# Side-chain substitutions in a minibinder directed against CysA

The starting design was a helical minibinder of 63 residues, modelled against CysA, the ATP-binding protein of a sulfate/thiosulfate importer. All structures and binding outcomes described here were computed rather than measured.

Target sequence: MLQVQIMKQRTHFALEVSFTVHNEIVVLFGPSGSGKTSILECIAGLLTPDAALISLHGQELCTPVSSVPPQKRNIGYVFQDYALFPHMTVEKNILYGIDSKKQAVDKAFLEQICETLGIRHLWKSFPTHISGGEKQRVALARALAVKPALLLLDEPLSALDPATRAECQDELLRLHQLWNIPVLLVTHDEAEAYKLGNRILRLRSGRIEEEVLLQPPVSATRQKS

Starting binder: MSEERKKLIKEAEELRKELLKKSLEHGITEQQFKNLMIQLLYKGFGEPRDAVKFFKEDIEYYN

Here is the predicted structure of the unmutated complex.
Amino acid sequence: MLQVQIMKQRTHFALEVSFTVHNEIVVLFGPSGSGKTSILECIAGLLTPDAALISLHGQELCTPVSSVPPQKRNIGYVFQDYALFPHMTVEKNILYGIDSKKQAVDKAFLEQICETLGIRHLWKSFPTHISGGEKQRVALARALAVKPALLLLDEPLSALDPATRAECQDELLRLHQLWNIPVLLVTHDEAEAYKLGNRILRLRSGRIEEEVLLQPPVSATRQKS
Amino acid sequence: MSEERKKLIKEAEELRKELLKKSLEHGITEQQFKNLMIQLLYKGFGEPRDAVKFFKEDIEYYN
Repeated sequence: MLQVQIMKQRTHFALEVSFTVHNEIVVLFGPSGSGKTSILECIAGLLTPDAALISLHGQELCTPVSSVPPQKRNIGYVFQDYALFPHMTVEKNILYGIDSKKQAVDKAFLEQICETLGIRHLWKSFPTHISGGEKQRVALARALAVKPALLLLDEPLSALDPATRAECQDELLRLHQLWNIPVLLVTHDEAEAYKLGNRILRLRSGRIEEEVLLQPPVSATRQKS
Repeated sequence: MSEERKKLIKEAEELRKELLKKSLEHGITEQQFKNLMIQLLYKGFGEPRDAVKFFKEDIEYYN
């Protein structure tokens, strides 16, 4: 369970939000400039809030007096622009975040992720030789490969054509059932919010003005691999 | 901070600037470059020597 309380002064408004994310997909929905990305960046440790209480599965990630650095937060972060290293193959990009000295690679889980996303045949390809939809699937596989405790998705499918986008959305839902961790997804696409979210938090000018319950979490039990 | 660490930090910053320049020439935007640098944070680059090595390898890819 993710717990979030954030206060941050922005140029045009005060960002002030309080919410939780269980083992479910919660969507932050709102217009450009409403503070969605700032919320993700504070949770990820990439933006310093003026005040915050952020905890993940009982671990305090950020308090008024302490802050866990990004690399120790156990978060998967998927950017809109993929952020794939062009000099690395798909395989190397996906395995980049795994520290084999500290964690064993769960090869069965990795194979299941790559099979679900249909990218196994791309292992030896470089990012410049694969499509945007394939790049997005690789970025998602990379984020999940380290078995994160939380997945943050910043407009993950916005650059994809409608058919590819629909396929990737279905794949994300299947992967979430398999991994069943908290997911916080930012989008400005209302259809995507309704397709993916268990709950939608409508954000305007730094405040959550509405919560829409679409589908309650199917199970609170985490699946372990 | 040791003189060796200061030298490595300076070298890493110069290599980062060179990598940005090459990235822009190959169609990577400044925002995309920023996001790539954030991915490196998740690897835990605490030592300047690791950043120097990574930037040199990535620059060579563009050469």

The binder met the target through its second and third helices. On helix 2, Gln32 and Asn35 lay against target Asp81, while Ile38 and Tyr42 covered a largely nonpolar target patch of Leu46, Pro70, Tyr77 and Phe79. Leu36, Gln39, Leu40 and Lys43 of the same helix occupied the region around target Phe85, Tyr96 and Arg142. Helix 3 presented Phe54, Asp58 and Tyr61 to the target loop spanning Phe85 to Met88.

## 1. Asn35Leu/Gln39Tyr/Leu41Thr/Phe54Thr

Asn35Leu/Gln39Tyr/Leu41Thr/Phe54Thr left the predicted hold on the target looser than that of the starting design, which remained the parent (the best design so far). The candidate could not be placed reliably, so its contacts were unknown. It lacked both the amide that had hydrogen-bonded to target Asp81 and the ring at position 54, but no single substitution could be blamed.

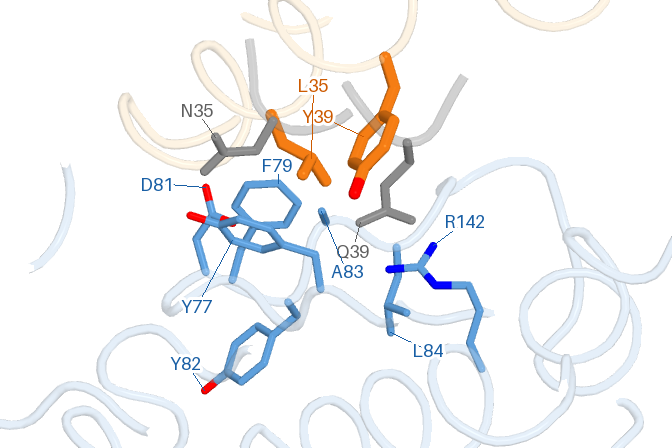
Gln39Tyr and Asn35Leu, laid onto the parent's pose near target Phe79, Asp81 and Arg142, with old side chains gray, new ones orange and target residues blue. The close-ups each come from a single predicted structure, whose polar contacts are dashed; a bond that most other predictions lack is treated as absent in the text.

## 2. Phe54Trp

For Phe54Trp, the prediction was essentially no change in binding. Like phenylalanine, tryptophan rested against target Phe85, His87, Met88 and Tyr96, and it added a hydrogen bond to the last of these. The site apparently accepted a larger ring without rewarding it, and Phe54 was kept.

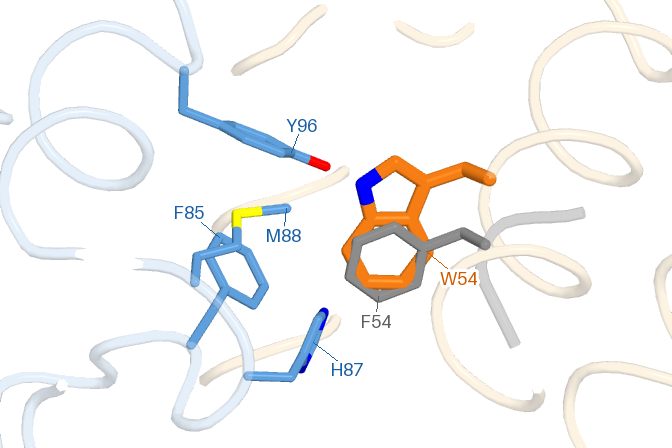
Phe54Trp among target Phe85, His87, Met88 and Tyr96.

## 3. Leu41Ala

Leu41Ala was probably indistinguishable from the parent in predicted affinity. This helix 2 leucine only grazed target Leu46 and Gln71, and alanine still brushed the latter, suggesting that there was little to lose. The parent was retained.

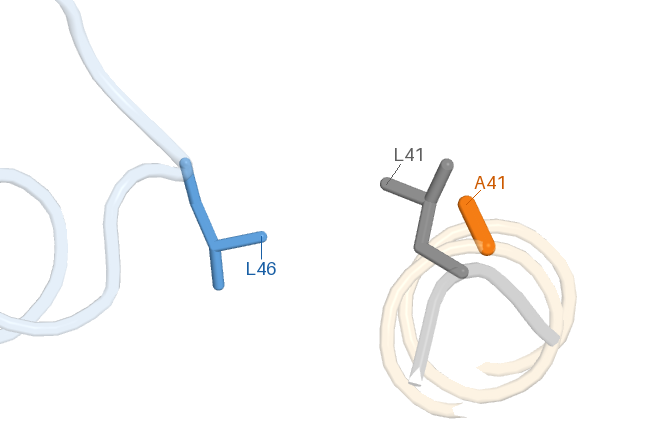
Leu41Ala beside target Leu46.

## 4. Asp58Phe

The Asp58Phe variant was predicted to engage the target far more strongly than the parent did. Aspartate had hydrogen-bonded to target His87, whereas phenylalanine lay against both Pro86 and His87. Binder Gln39 also gained a hydrogen bond to target Arg142. Proline and histidine rings offer good surfaces for aromatic packing, which plausibly outweighed a polar bond made at the cost of partly desolvating a charge. This candidate became the parent.

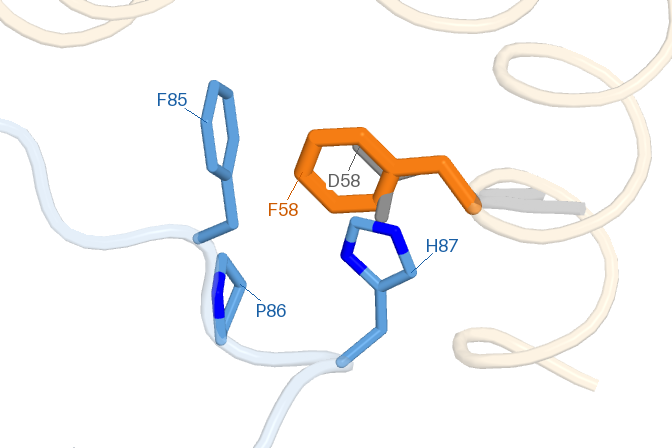
Asp58Phe beside target Phe85, Pro86 and His87.

## 5. Ile28Asn/Asn35Asp/Leu40Pro/Phe58Tyr

Ile28Asn/Asn35Asp/Leu40Pro/Phe58Tyr left the modelled hold far looser and was discarded. Asp35 placed a negative charge beside target Asp81, where there had been a hydrogen bond. Pro40 lost the leucine's contact with target Tyr96 and may have distorted helix 2. Loop residue 28 gave up only a marginal contact, and Tyr58 packed as before. Charge repulsion and the proline were the likeliest causes, although neither was isolated.

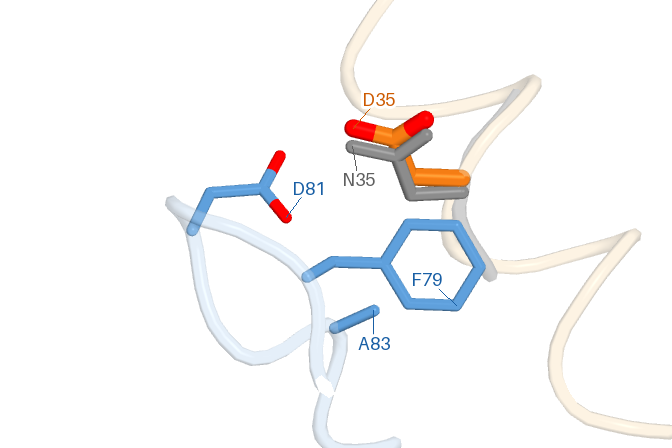
Asn35Asp near target Phe79, Asp81 and Ala83.

## 6. Phe54Val

For Phe54Val, the prediction was a large reduction in binding. The ring had spanned target Phe85, His87, Met88 and Tyr96, but valine scarcely reached even Tyr96, and the bond from binder Gln39 to target Arg142 disappeared. Given that tryptophan had been tolerated, the position appeared to need a large aromatic group. Phe54 stayed.

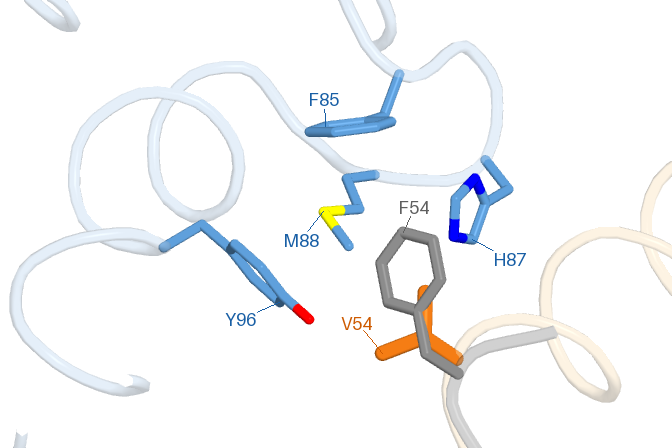
Phe54Val among target Phe85, His87, Met88 and Tyr96.

## 7. Asn35Ile

Asn35Ile was computed to be probably looser than the parent and was not kept. Isoleucine stayed against target Phe79 and Asp81 and reached Ala83, but could not hydrogen-bond to the carboxylate. Binder Gln32 formed such a bond instead, while other packing contacts were both gained and lost. A neutral polar side chain thus seemed the better neighbour for this acidic residue.

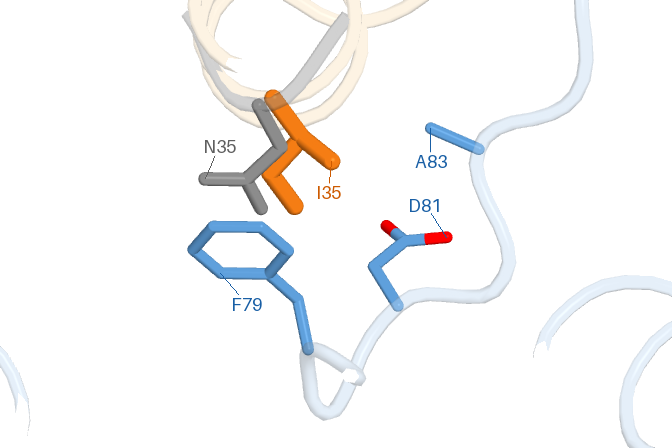
Asn35Ile near target Phe79, Asp81 and Ala83.

## 8. Gln39Ile

The Gln39Ile variant was expected to engage the target about as strongly as the parent did. Hydrogen bonds to target Arg142 and the Tyr77 backbone were lost, but isoleucine still packed against Phe79, Phe85 and Arg142 and added Tyr96. Nonpolar contact may have offset the missing bonds. Gln39 was retained.

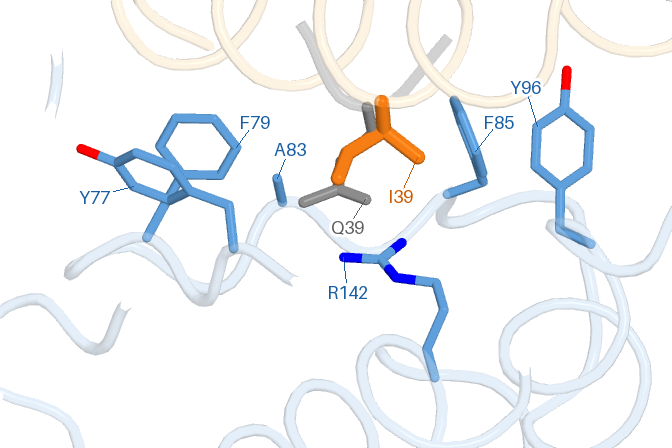
Gln39Ile among target Tyr77, Phe79, Phe85, Tyr96 and Arg142.

## 9. Gln31Phe

Gln31Phe loosened the predicted hold and was set aside. At this peripheral helix 2 position, both side chains merely skimmed target Asp81. Binder Lys43 lost contact with target Gly97, but the contacts did not clearly explain the result.

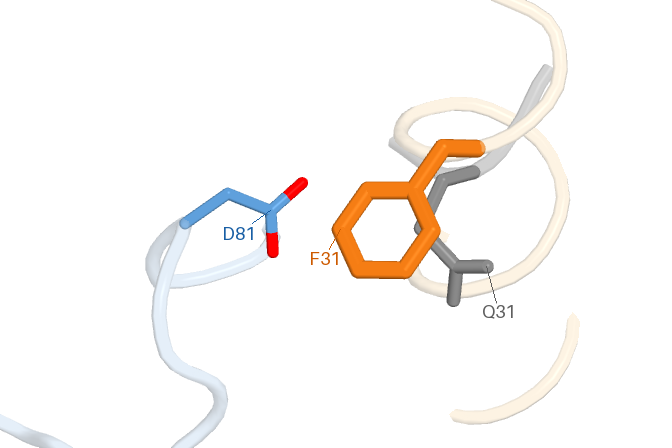
Gln31Phe beside target Asp81.

## 10. Tyr61Phe

For Tyr61Phe, the prediction was no appreciable effect on binding, and the parent stood. Either ring lay against target Pro86 and His87, so the hydroxyl appeared dispensable. The bond from binder Gln39 to target Arg142 was lost without evident cost, suggesting that it contributed little.

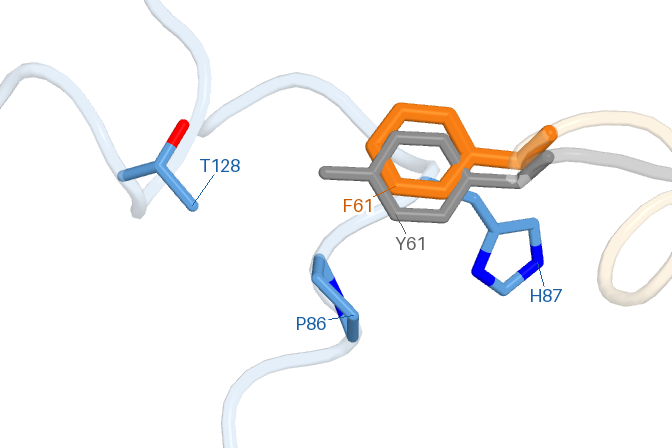
Tyr61Phe near target Pro86, His87 and Thr128.

## 11. Lys43Leu

Lys43Leu was modelled as probably tighter than the parent. Lysine had touched target Tyr96 and Gly97; leucine kept both, added Phe85 and Arg142, and hydrogen-bonded through its backbone to Ser100. The backbone of binder Tyr42 also gained a bond to target Lys101. Leucine plausibly suited the aromatic surroundings better and removed a positive charge from near the target's arginine. The substitution was carried forward.

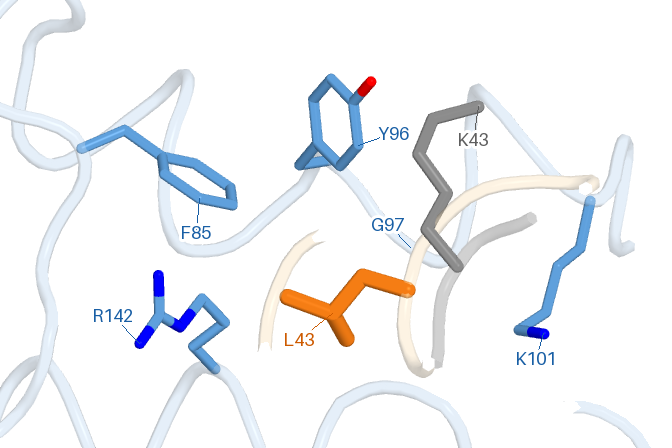
Lys43Leu among target Phe85, Tyr96, Gly97, Lys101 and Arg142.

## 12. Tyr42Met

The Tyr42Met variant engaged the target, by prediction, about as strongly as the parent did. Tyrosine had covered target Leu46, Pro70 and Tyr77 and hydrogen-bonded to the Ala44 backbone, whereas methionine settled against Ile75 and Tyr77. A flexible nonpolar chain apparently found equivalent packing, and the parent was unchanged.

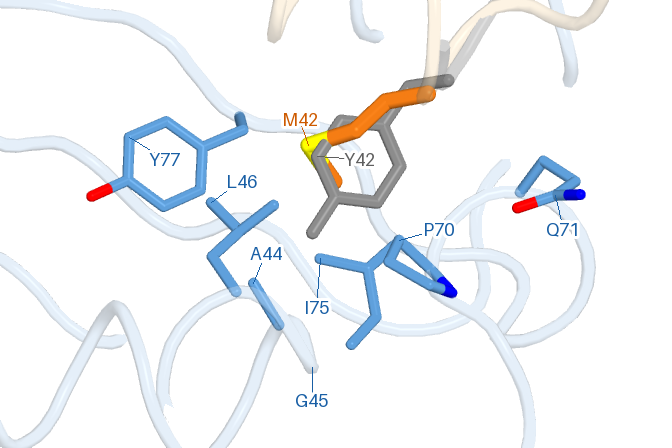
Tyr42Met near target Ala44, Leu46, Pro70, Ile75 and Tyr77.

## 13. Ile38Arg

Ile38Arg left the computed hold much as it was and was not adopted from this candidate. Arginine preserved the packing against target Leu46 and Phe79 and added a salt bridge to Glu41. The cost of desolvating and ordering the long side chain may have cancelled that attraction.

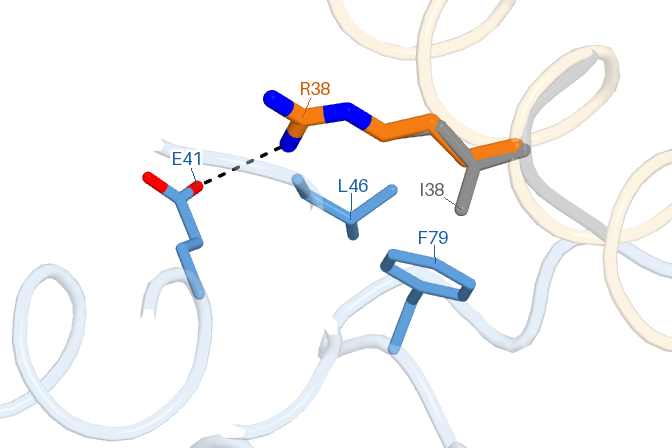
Ile38Arg beside target Glu41, Leu46 and Phe79.

## 14. Leu36Tyr/Tyr42Ala/Phe54Lys/Tyr61Phe

For Leu36Tyr/Tyr42Ala/Phe54Lys/Tyr61Phe, the prediction was much weaker binding, and the parent was kept. Ala42 made only glancing contact with target Pro70 and Gln71, and Lys54 retained only target Tyr96. Tyr36 broadened its contact with the target loop, while Phe61 packed as before. The loss probably arose at positions 42 and 54, although their shares could not be separated.

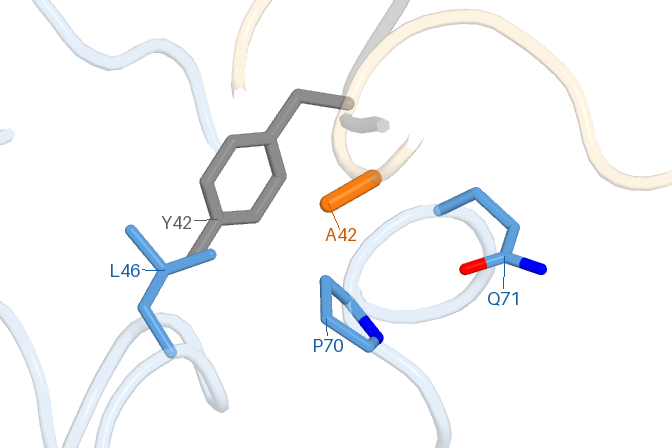
Tyr42Ala near target Leu46, Pro70 and Gln71, with the parent laid onto the candidate's pose.

## 15. Leu36Arg/Ile38Arg/Tyr42Ile/Phe45Asn

Leu36Arg/Ile38Arg/Tyr42Ile/Phe45Asn emerged from the modelling as probably tighter than the parent, and replaced it. Arg36 hydrogen-bonded to the backbone of target Leu84, and Arg38 paired with target Glu41 while bonding to the Leu46 backbone. Ile42 lay against target Leu46, Tyr77 and Phe79. In the binder's loop, Asn45 exchanged packing against target Ser100 for hydrogen bonds to it. Because Ile38Arg alone had been neutral, the gain presumably required at least one of the other substitutions.

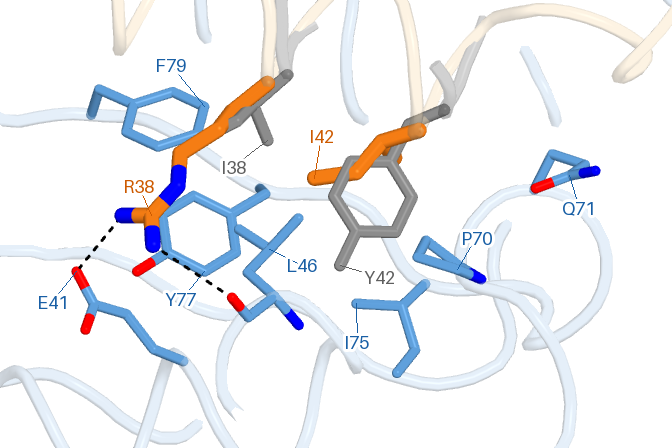
Tyr42Ile and Ile38Arg among target Glu41, Leu46, Tyr77 and Phe79.

## 16. Asn35Val/Ile42Ser/Phe58Asn/Tyr61Glu

The Asn35Val/Ile42Ser/Phe58Asn/Tyr61Glu variant was predicted to engage the target far less strongly than the parent did, and was dropped. Val35 lacked the hydrogen bond to target Asp81, and Ser42 kept only its backbone bond to target Lys101. Asn58 and Glu61 still met target His87 but no longer covered Pro86. Stripping nonpolar contact from both helices at once probably accounted for much of the decline.

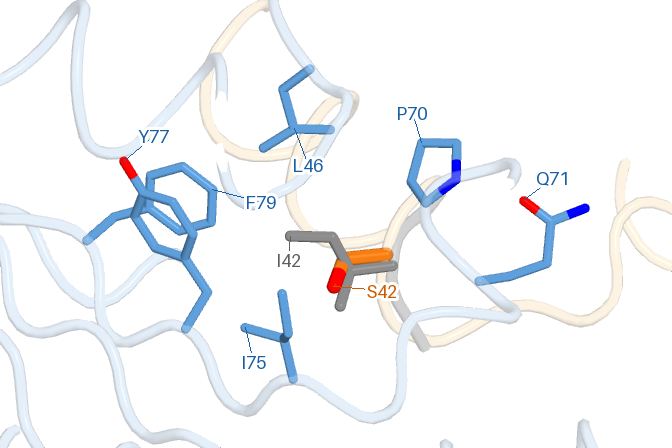
Ile42Ser near target Leu46, Tyr77 and Phe79.

## 17. Phe58Tyr

Phe58Tyr left the predicted hold about as it was, so Phe58 remained. Tyrosine covered target Pro86 and His87 as phenylalanine had, although binder Arg36 lost its bond to the target backbone. The ring appeared to be what mattered, making this substitution an unlikely cause of the loss in candidate 5.

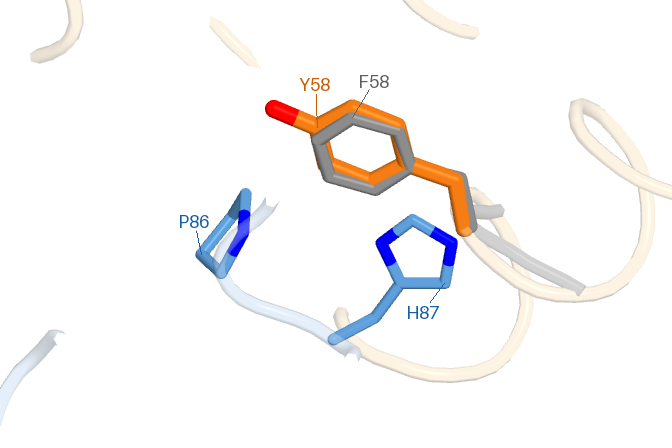
Phe58Tyr beside target Pro86 and His87.

## The resulting design and the target's preferences

The best design was candidate 15, which carried Asp58Phe, Lys43Leu and Leu36Arg/Ile38Arg/Tyr42Ile/Phe45Asn. Its interface was modelled with confidence, and its predicted binding was far stronger than that of the starting design.

Final binder: MSEERKKLIKEAEELRKELLKKSLEHGITEQQFKNRMRQLLILGNGEPRDAVKFFKEFIEYYN

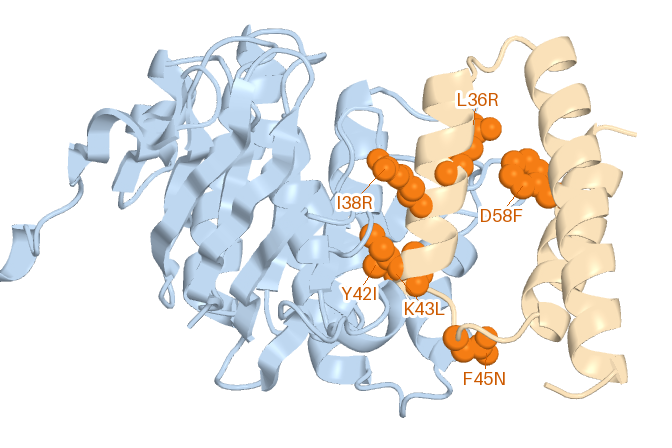
The final complex, with the target pale blue, the binder pale orange and side chains that differ from the start shown as orange spheres.

Above all, the predictions favored an aromatic face on helix 3 against the target loop from Phe85 to Met88. Phenylalanine or tryptophan served at position 54, and phenylalanine or tyrosine at 58 and 61. On helix 2 they favored asparagine at 35 beside target Asp81, leucine at 43 against target Tyr96, and a sizeable hydrophobic side chain at 42 against target Tyr77. Arginines at 36 and 38 and asparagine at 45 were favored as a group with Ile42, while position 39 tolerated isoleucine and 41 alanine.

The predictions disfavored a small side chain at 54, isoleucine at 35 and phenylalanine at 31. Combined substitutions argued, less directly, against an acid at 35, proline at 40, very small residues at 42, lysine at 54 and nonaromatic polar residues at 58 and 61. An added hydrogen bond or salt bridge did not by itself ensure better predicted binding, and both single substitutions that improved it replaced a charged side chain with a hydrophobic one beside the target's rings.